# Antibody substitutions against a Deinococcus FlgD Ig-like domain-containing protein

The binder, an antibody Fv, covers a patch of strands and adjoining loops on a FlgD Ig-like domain-containing protein from Deinococcus. This surface mixes hydrophobic and polar side chains with several arginines. All structures and binding effects here are computed, not measured.

Target sequence: MRRAALLFPLLLSGAPSHAPVQLFLPGALTATQPRVTLRVKGLETPGRSLTTGLCQVRYTVFDRQGRALIGYPNRSTLCAEVGLGMNTVRGTWGAFTLDLSPVRAAKLPAGTYLMTAHIQAQDWGNRLTLVSNTAALRVP

Starting Fv: VH: QVQLVQSGAEVKKPGSSVKVSCKASGGTFSDATIHWVRQAPGQGLEWIGRIATVLDITNYNQKFKGRATITADKSTSTAYMELSSLRSEDTAVYYCAREDLLWMYGFEYWGQGTLVTVSS VL: QIQLTQSPSSLSASVGDRVTITCSASSSGNRLYWYQQKPGKAPKAWIYYTSNLQSGVPSRFSGSGSGTDYTLTISSLQPEDFATYYCQQYGPSEDTFGGGTKVEIK

Folding the sequences together gives this model.
């Protein structure tokens, strides 16, 4: 019972068996939107927490050939300069808000682009990176 | 903290193929574009192609289109470059390099290089 | 499609000299990167986004340019600066390196 009992409870408590956390962008977006909702699914389980930082909730805009054109926030943005702490999203369900003003400021040629969102987070203390679906982003 | 470790040196005969691996650690693989660059002895850097790992979209230098195939395995955080129909001119050190998707710091991280020698 | 022409292909200079390397692109509108490479080593990212120094790059290095014409300048050459320097530009579908400029001790 001594060592076997210790291993048995630790295996049950330390190995989460739950639905994966998933990120969703609207499948079609327009760069004129001031903000976009990044939805989070899978945090409904009681006691589950997703911990992340201000600069760890990010998006990337690509051309249709997969060239990354915009990453926000990044290491040289205002968020990196003031984002010294991490926001806790424990108990927060449903959404992060993504600011699209950097996309409009880039003055991209009119056309259709690709966008993904990323979160570097801890889920019950385990490091993970979450990636959304790829959205179509129209620049008028 | 990001490291790229490539497979070992290879000696190949003309007409054969080579597949070089590039295993990433210390960063997030889905946040990267992996580039392949070669350098023949005494020569400059030559870009072969890239893969945007999150999109699984590849682009190639036109010189290598039809001969080079770049792939990535997200589950092992490993990128691959296969070059077919090898000739003596393909003798070079082949590098993988990582570009961060967040922004424009260029190819910040490079593998150690893989010497591929093509000889009879 | 983008072609980068570096000039000169090589140069000899003394410690303390001011060195200027040029990179000319066949098309404009793209930002430029510089890499330093020493023999037997992988290249190192040196200057990004035309004029920004990578971490650990000495302040004697600077980059400038716009459109099609770019420069890398070393204000006072040091012994550790003898290397080959490559420019690079991102295109829509292809990324391109210049032919390199080898900086040698005189």
């Amino acid at each position: 019972m001594r060592r076997a009992a210790l291993l048995f409870p630790l295996l049950l408590s330390g190995a989460p068996s739950h639905a994966p956390v998933q990120l969703f962008l609207p499948g079609a977006l327009t760069a004129t939107q001031p903000r976009v909702t990044l939805r989070v699914k899978g945090l409904e389980t009681p006691g589950r927490s997703l911990t992340t930082g201000l600069c760890q909730v990010r998006y990337t805009v690509f051309d249709r050939q997969g060239r990354a054109l915009i990453g926000y926030p990044n290491r040289s943005t205002l968020c990196a300069e003031v984002g010294l702490g991490m926001n806790t999203v424990r108990g927060t369900w449903g959404a992060f808000t993504l600011d699209l003003s950097p996309v409009r400021a880039a003055k991209l040629p009119a056309g259709t682009y690709l966008m993904t969102a990323h979160i570097q987070a801890q889920d019950w203390g385990n490091r993970l990176t979450l990636v959304s679906n790829t959205a179509a982003l129209r620049v008028p | 903290q990001v490291q790229l470790v490539q497979s070992g040196a290879e000696v190949k005969k003309p007409g054969s193929s080579v597949k070089v691996s590039c295993k990433a650690s210390g960063g997030t693989f889905s946040d990267a574009t992996i580039h392949w660059v070669r350098q023949a002895p005494g020569q400059g850097l030559e870009w072969i192609g890239r893969i945007a790992t999150v999109l699984d979209i590849t682009n190639y230098n036109q010189k290598f289109k039809g001969r080079a195939t770049i792939t990535a395995d997200k589950s092992t955080s490993t990128a691959y470059m296969e070059l077919s129909s090898l000739r003596s001119e393909d003798t070079a050190v082949y590098y993988c390099a990582r570009e961060d998707l967040l922004w424009m710091y260029g190819f910040e991280y490079w593998g150690q290089g893989t010497l591929v020698t093509v000889s009879s | 499609q983008i072609q980068l022409t570096q000039s000169p292909s090589s140069l000899s200079a003394s410690v303390g000299d001011r060195v200027t390397i040029t990179c000319s692109a066949s098309s404009s509108g793209n930002r430029l990167y510089w890499y330093q490479q020493k023999p037997g080593k992988a290249p190192k990212a040196w200057i990004y986004y035309t004029s920004n120094l990578q971490s650990g790059v000495p302040s004697r290095f600077s980059g400038s340019g716009s459109g099609t014409d770019y420069t890398l300048t070393i204000s006072s050459l040091q012994p550790e600066d003898f290397a080959t320097y490559y420019c690079q530009q991102y295109g829509p579908s292809e990324d391109t390196f210049g032919g390199g400029t080898k900086v040698e001790i005189k």

Numbering is sequential along each chain rather than by an antibody scheme. Each design is compared with the baseline, the best design so far.

## 1. Heavy-chain Leu55→Tyr

Leu55, in CDR-H2, rests against target Phe62 and Thr134. With tyrosine, predicted binding is greatly reduced. No reliable pose emerges, so crowding by the larger ring is only a possible explanation.

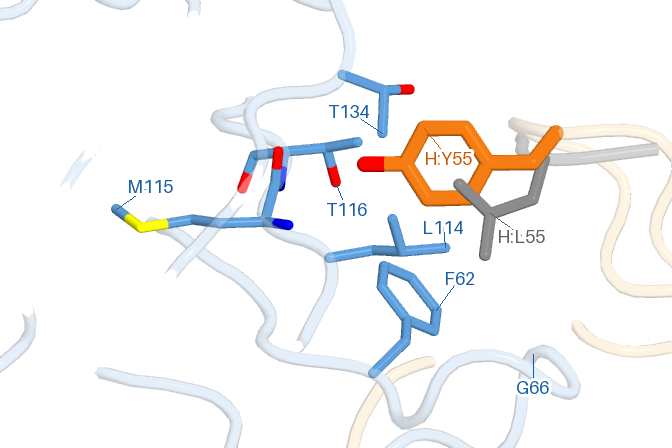
Heavy-chain Leu55→Tyr laid onto the baseline pose near target Phe62 and Thr134, with the old side chain gray, the new one orange and target residues blue. In every panel, a dashed line is a polar contact in that particular model; the discussion ignores those that don't recur across predictions.

## 2. Light-chain Pro92→Trp

In CDR-L3, Pro92 grazes target Asp63, Gln65 and Arg67. Predicted binding is reduced. The complex cannot be placed with confidence; perhaps the bulky indole lacks room beside this target loop.

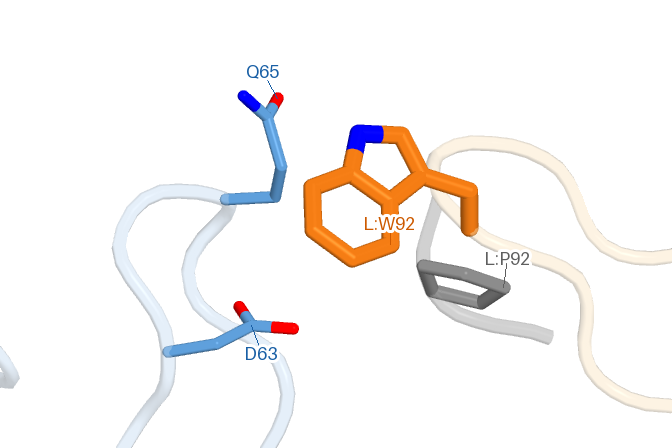
Light-chain Pro92→Trp beside target Asp63 and Gln65.

## 3. Heavy-chain Val54→Leu

Val54 of CDR-H2 lies against target Phe62. The substitution sharply reduces predicted binding and leaves the pose uncertain. Leucine is also hydrophobic but branches farther from the backbone, which suggests a problem of shape.

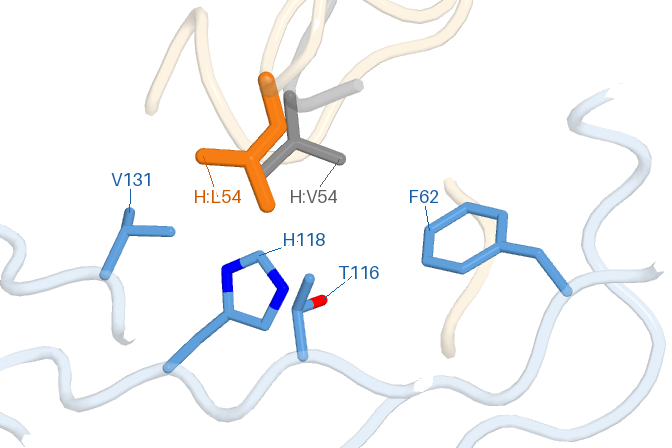
Heavy-chain Val54→Leu laid onto the baseline pose among target Phe62, Thr116, His118 and Val131.

## 4. Heavy-chain Asn59→Thr

Asn59, in CDR-H2, makes only slight contact with target Gln65. Predicted binding is essentially unchanged, and the baseline stays. Thr59 and heavy-chain Arg50 hydrogen-bond to the Gln65 backbone, while heavy-chain Ala52 and Val54 gain packing against target Gly66 and Thr116, respectively. These additions bring no clear benefit.

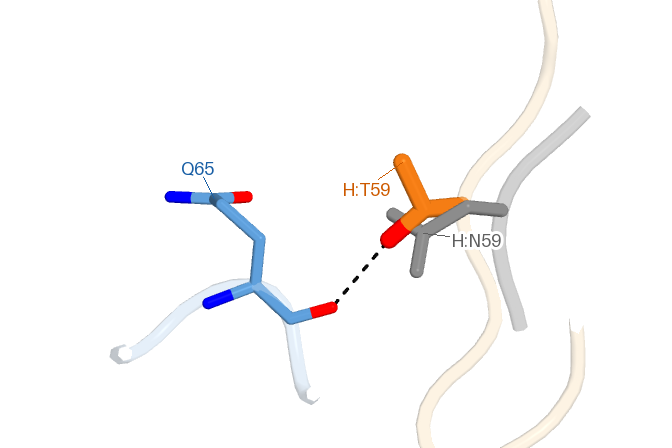
Heavy-chain Asn59→Thr next to target Gln65.

## 5. Light-chain Pro92→Val

Valine replaces the proline that skims target Asp63, Gln65 and Arg67. This leaves predicted binding about the same. Val92 keeps those marginal contacts, heavy-chain Asn59 gains a hydrogen bond to Gln65, and heavy-chain Arg50 loses its packing against Arg67. A compact side chain apparently fits more easily than tryptophan.

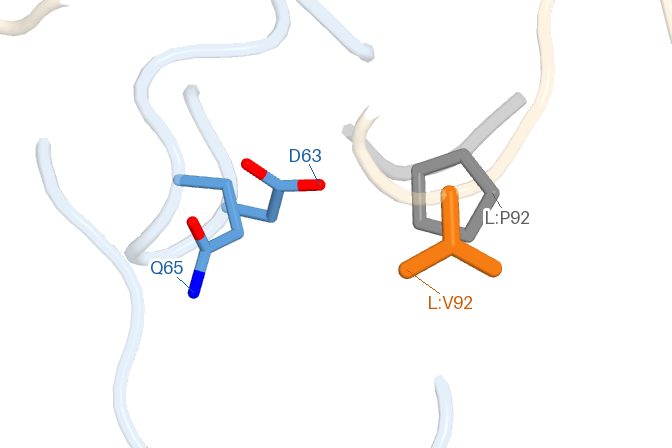
Light-chain Pro92→Val beside target Asp63 and Gln65.

## 6. Light-chain Ser93→Thr

Ser93 of CDR-L3 just reaches target Gln65. Predicted binding is effectively unchanged. Threonine touches Gln65 just as lightly, and heavy-chain Arg50 no longer leans on target Arg67. The position seems too peripheral for an extra methyl group to matter.

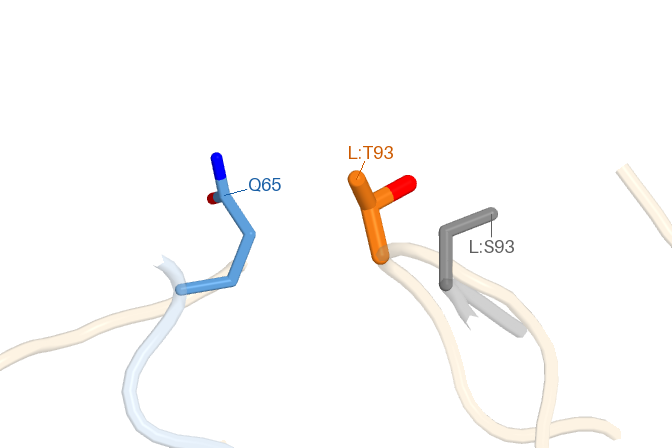
Light-chain Ser93→Thr near target Gln65.

## 7. Light-chain Tyr90→Asn

Tyr90, also in CDR-L3, sits against target Arg67. With asparagine, predicted binding holds roughly level, so the starting Fv remains the baseline. The Asn90 backbone hydrogen-bonds to Arg67, while light-chain Asp95 loses its salt bridge to that arginine. Gains and losses may cancel.

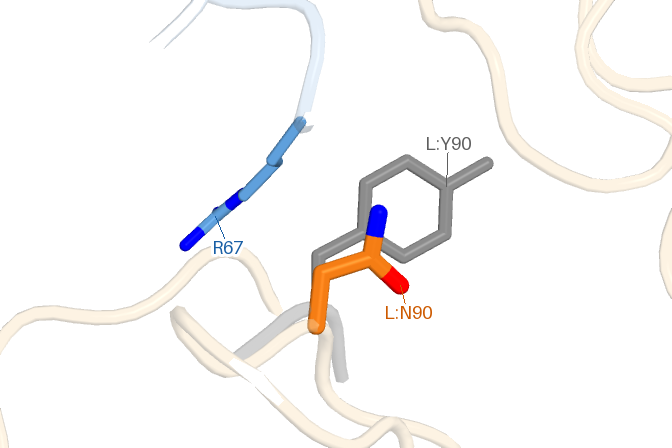
Light-chain Tyr90→Asn with target Arg67.

## 8. Heavy-chain Trp103→Asp

In CDR-H3, Trp103 lies against target Asn74. Predicted binding is improved, and this design becomes the baseline. Asp103 packs against target Arg75, forms a salt bridge with it and hydrogen-bonds to its backbone. A small acidic group probably suits this polar, positively charged loop better than an indole does.

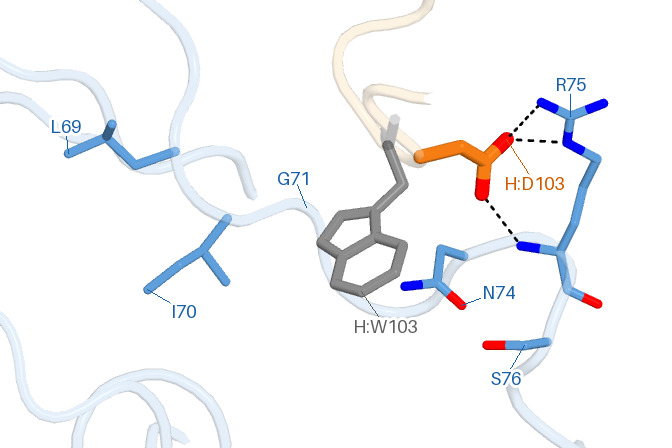
Heavy-chain Trp103→Asp beside target Asn74, Arg75 and Ser76.

## 9. Heavy-chain Leu55→Ser

Serine replaces the leucine that contacts target Phe62 and Thr134. Predicted binding is greatly reduced, with no dependable pose. Serine likely gives up hydrophobic packing; together with the tyrosine result, this suggests a need for a medium-sized nonpolar side chain.

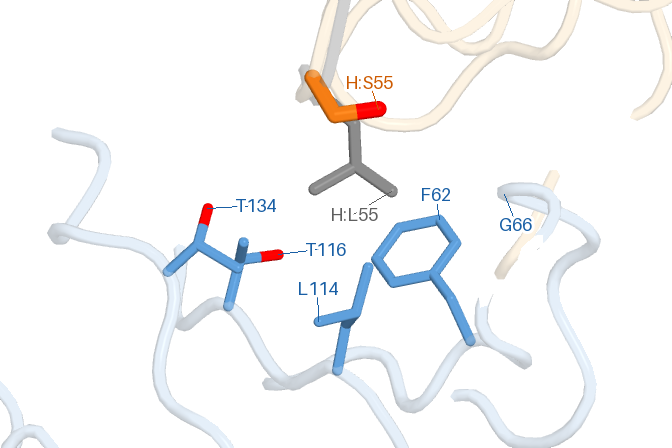
Heavy-chain Leu55→Ser laid onto the baseline pose near target Phe62, Leu114 and Thr134.

## 10. Light-chain Arg31→Asn

Arg31, in CDR-L1, has no consistent target contact in the baseline. The substitution brings a large reduction in predicted binding, and the pose is unresolved. The baseline contacts do not explain this, though arginine may support the loop or reach the target intermittently.

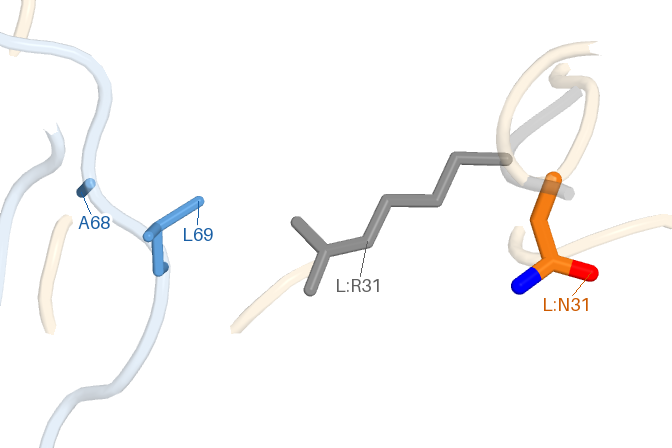
Light-chain Arg31→Asn laid onto the baseline pose near target Ala68 and Leu69.

## 11. Heavy-chain Val54→Ile

In the current baseline, Val54 contacts target Phe62 and Thr116. Predicted binding is nearly unchanged, so valine stays. Ile54 meets target Phe62, His118 and Val131, and heavy-chain Leu102 gains contact with His118. Isoleucine shares valine's branching at the beta carbon, which may be why it is tolerated where leucine is not.

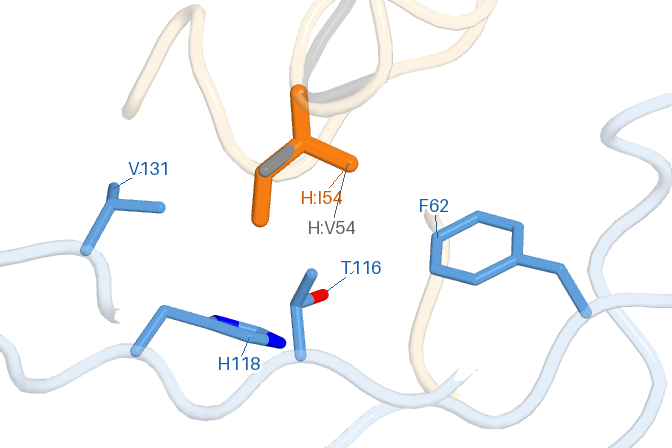
Heavy-chain Val54→Ile among target Phe62, Thr116, His118 and Val131.

## 12. Heavy-chain Asp31→Glu

Asp31 of CDR-H1 hydrogen-bonds to target His118 in this baseline. Glutamate improves predicted binding and is carried forward. Glu31 forms a salt bridge with target Arg58, rests against His118 and hydrogen-bonds to target Gln120. Aspartate also reaches Arg58 in the starting Fv, so the extra methylene probably helps by making these partners easier to engage together.

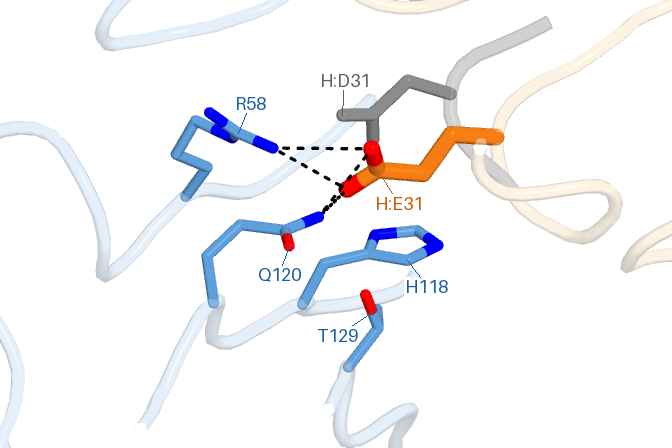
Heavy-chain Asp31→Glu with target Arg58, His118 and Gln120.

## 13. Heavy-chain Leu102→Phe

Leu102, in CDR-H3, leans on target Arg58. Predicted binding is improved, giving a new baseline. Phe102 keeps that contact and extends to target Tyr59, Gly71 and His118. Heavy-chain Val54 also meets His118, and the backbone of heavy-chain Leu101 hydrogen-bonds to target Thr60. The broad, flat ring likely covers these strands more fully.

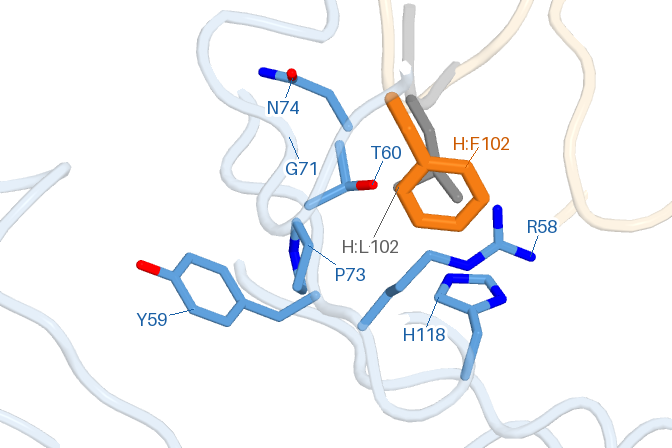
Heavy-chain Leu102→Phe among target Arg58, Tyr59, Gly71 and His118.

## 14. Heavy-chain Ser30→Asp

Ser30 of CDR-H1 brushes target His118, Thr129 and Val131. There is no clear change in predicted binding, and serine is retained. Asp30 only grazes His118 and Val131, so its charge appears to find no useful partner.

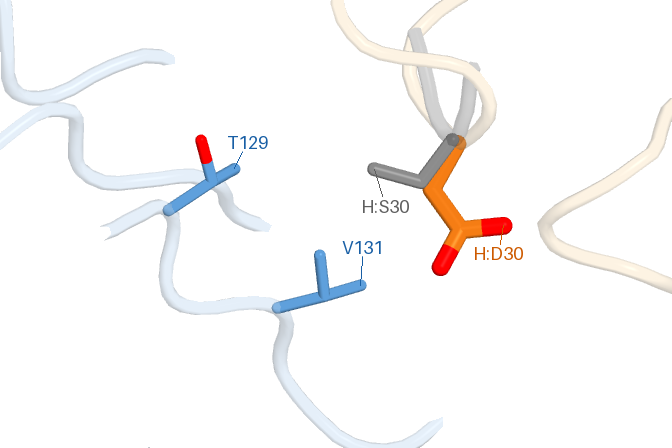
Heavy-chain Ser30→Asp near target Thr129 and Val131.

## 15. Heavy-chain Tyr105→Phe

Tyr105, in CDR-H3, rests on target Arg75. Predicted binding is practically unchanged, and the baseline stands. Phe105 keeps this packing, although light-chain Arg31 loses a hydrogen bond that it makes to the target Leu69 backbone in this baseline. The tyrosine hydroxyl seems dispensable.

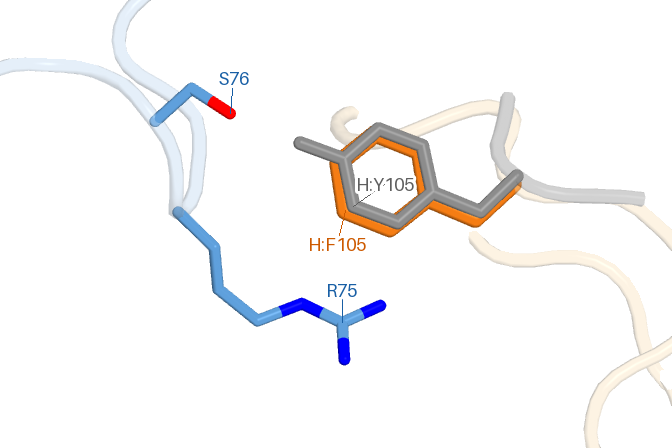
Heavy-chain Tyr105→Phe beside target Arg75 and Ser76.

## The best design and what the target favors

Design 13 is the best overall, carrying heavy-chain Asp31→Glu + Leu102→Phe + Trp103→Asp. Its predicted binding is greatly improved over the start, and its interface is modelled with confidence.

Final Fv: VH: QVQLVQSGAEVKKPGSSVKVSCKASGGTFSEATIHWVRQAPGQGLEWIGRIATVLDITNYNQKFKGRATITADKSTSTAYMELSSLRSEDTAVYYCAREDLFDMYGFEYWGQGTLVTVSS VL: QIQLTQSPSSLSASVGDRVTITCSASSSGNRLYWYQQKPGKAPKAWIYYTSNLQSGVPSRFSGSGSGTDYTLTISSLQPEDFATYYCQQYGPSEDTFGGGTKVEIK

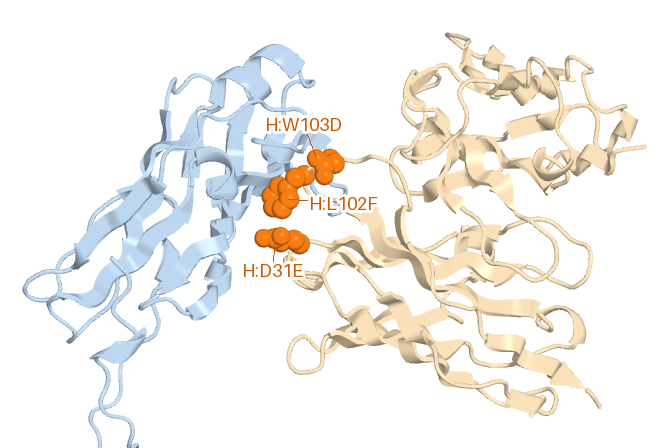
The whole final complex, with the target pale blue, the binder pale orange and side chains that differ from the start as orange spheres.

The predictions favor closely fitted hydrophobic side chains around target Phe62: valine or isoleucine at heavy-chain 54 and leucine at heavy-chain 55. They also favor phenylalanine at heavy-chain 102, spread across the strands, and acids within reach of arginines: heavy-chain Glu31 for target Arg58 and heavy-chain Asp103 for target Arg75. Either tyrosine or phenylalanine serves at heavy-chain 105.

Modest substitutions facing target Gln65 and Arg67 make little predicted difference, even when they add hydrogen bonds. The predictions argue against leucine at heavy-chain 54, tyrosine or serine at heavy-chain 55, and tryptophan at light-chain 92. They also favor keeping light-chain Arg31 over asparagine, although its target contact appears in only some models.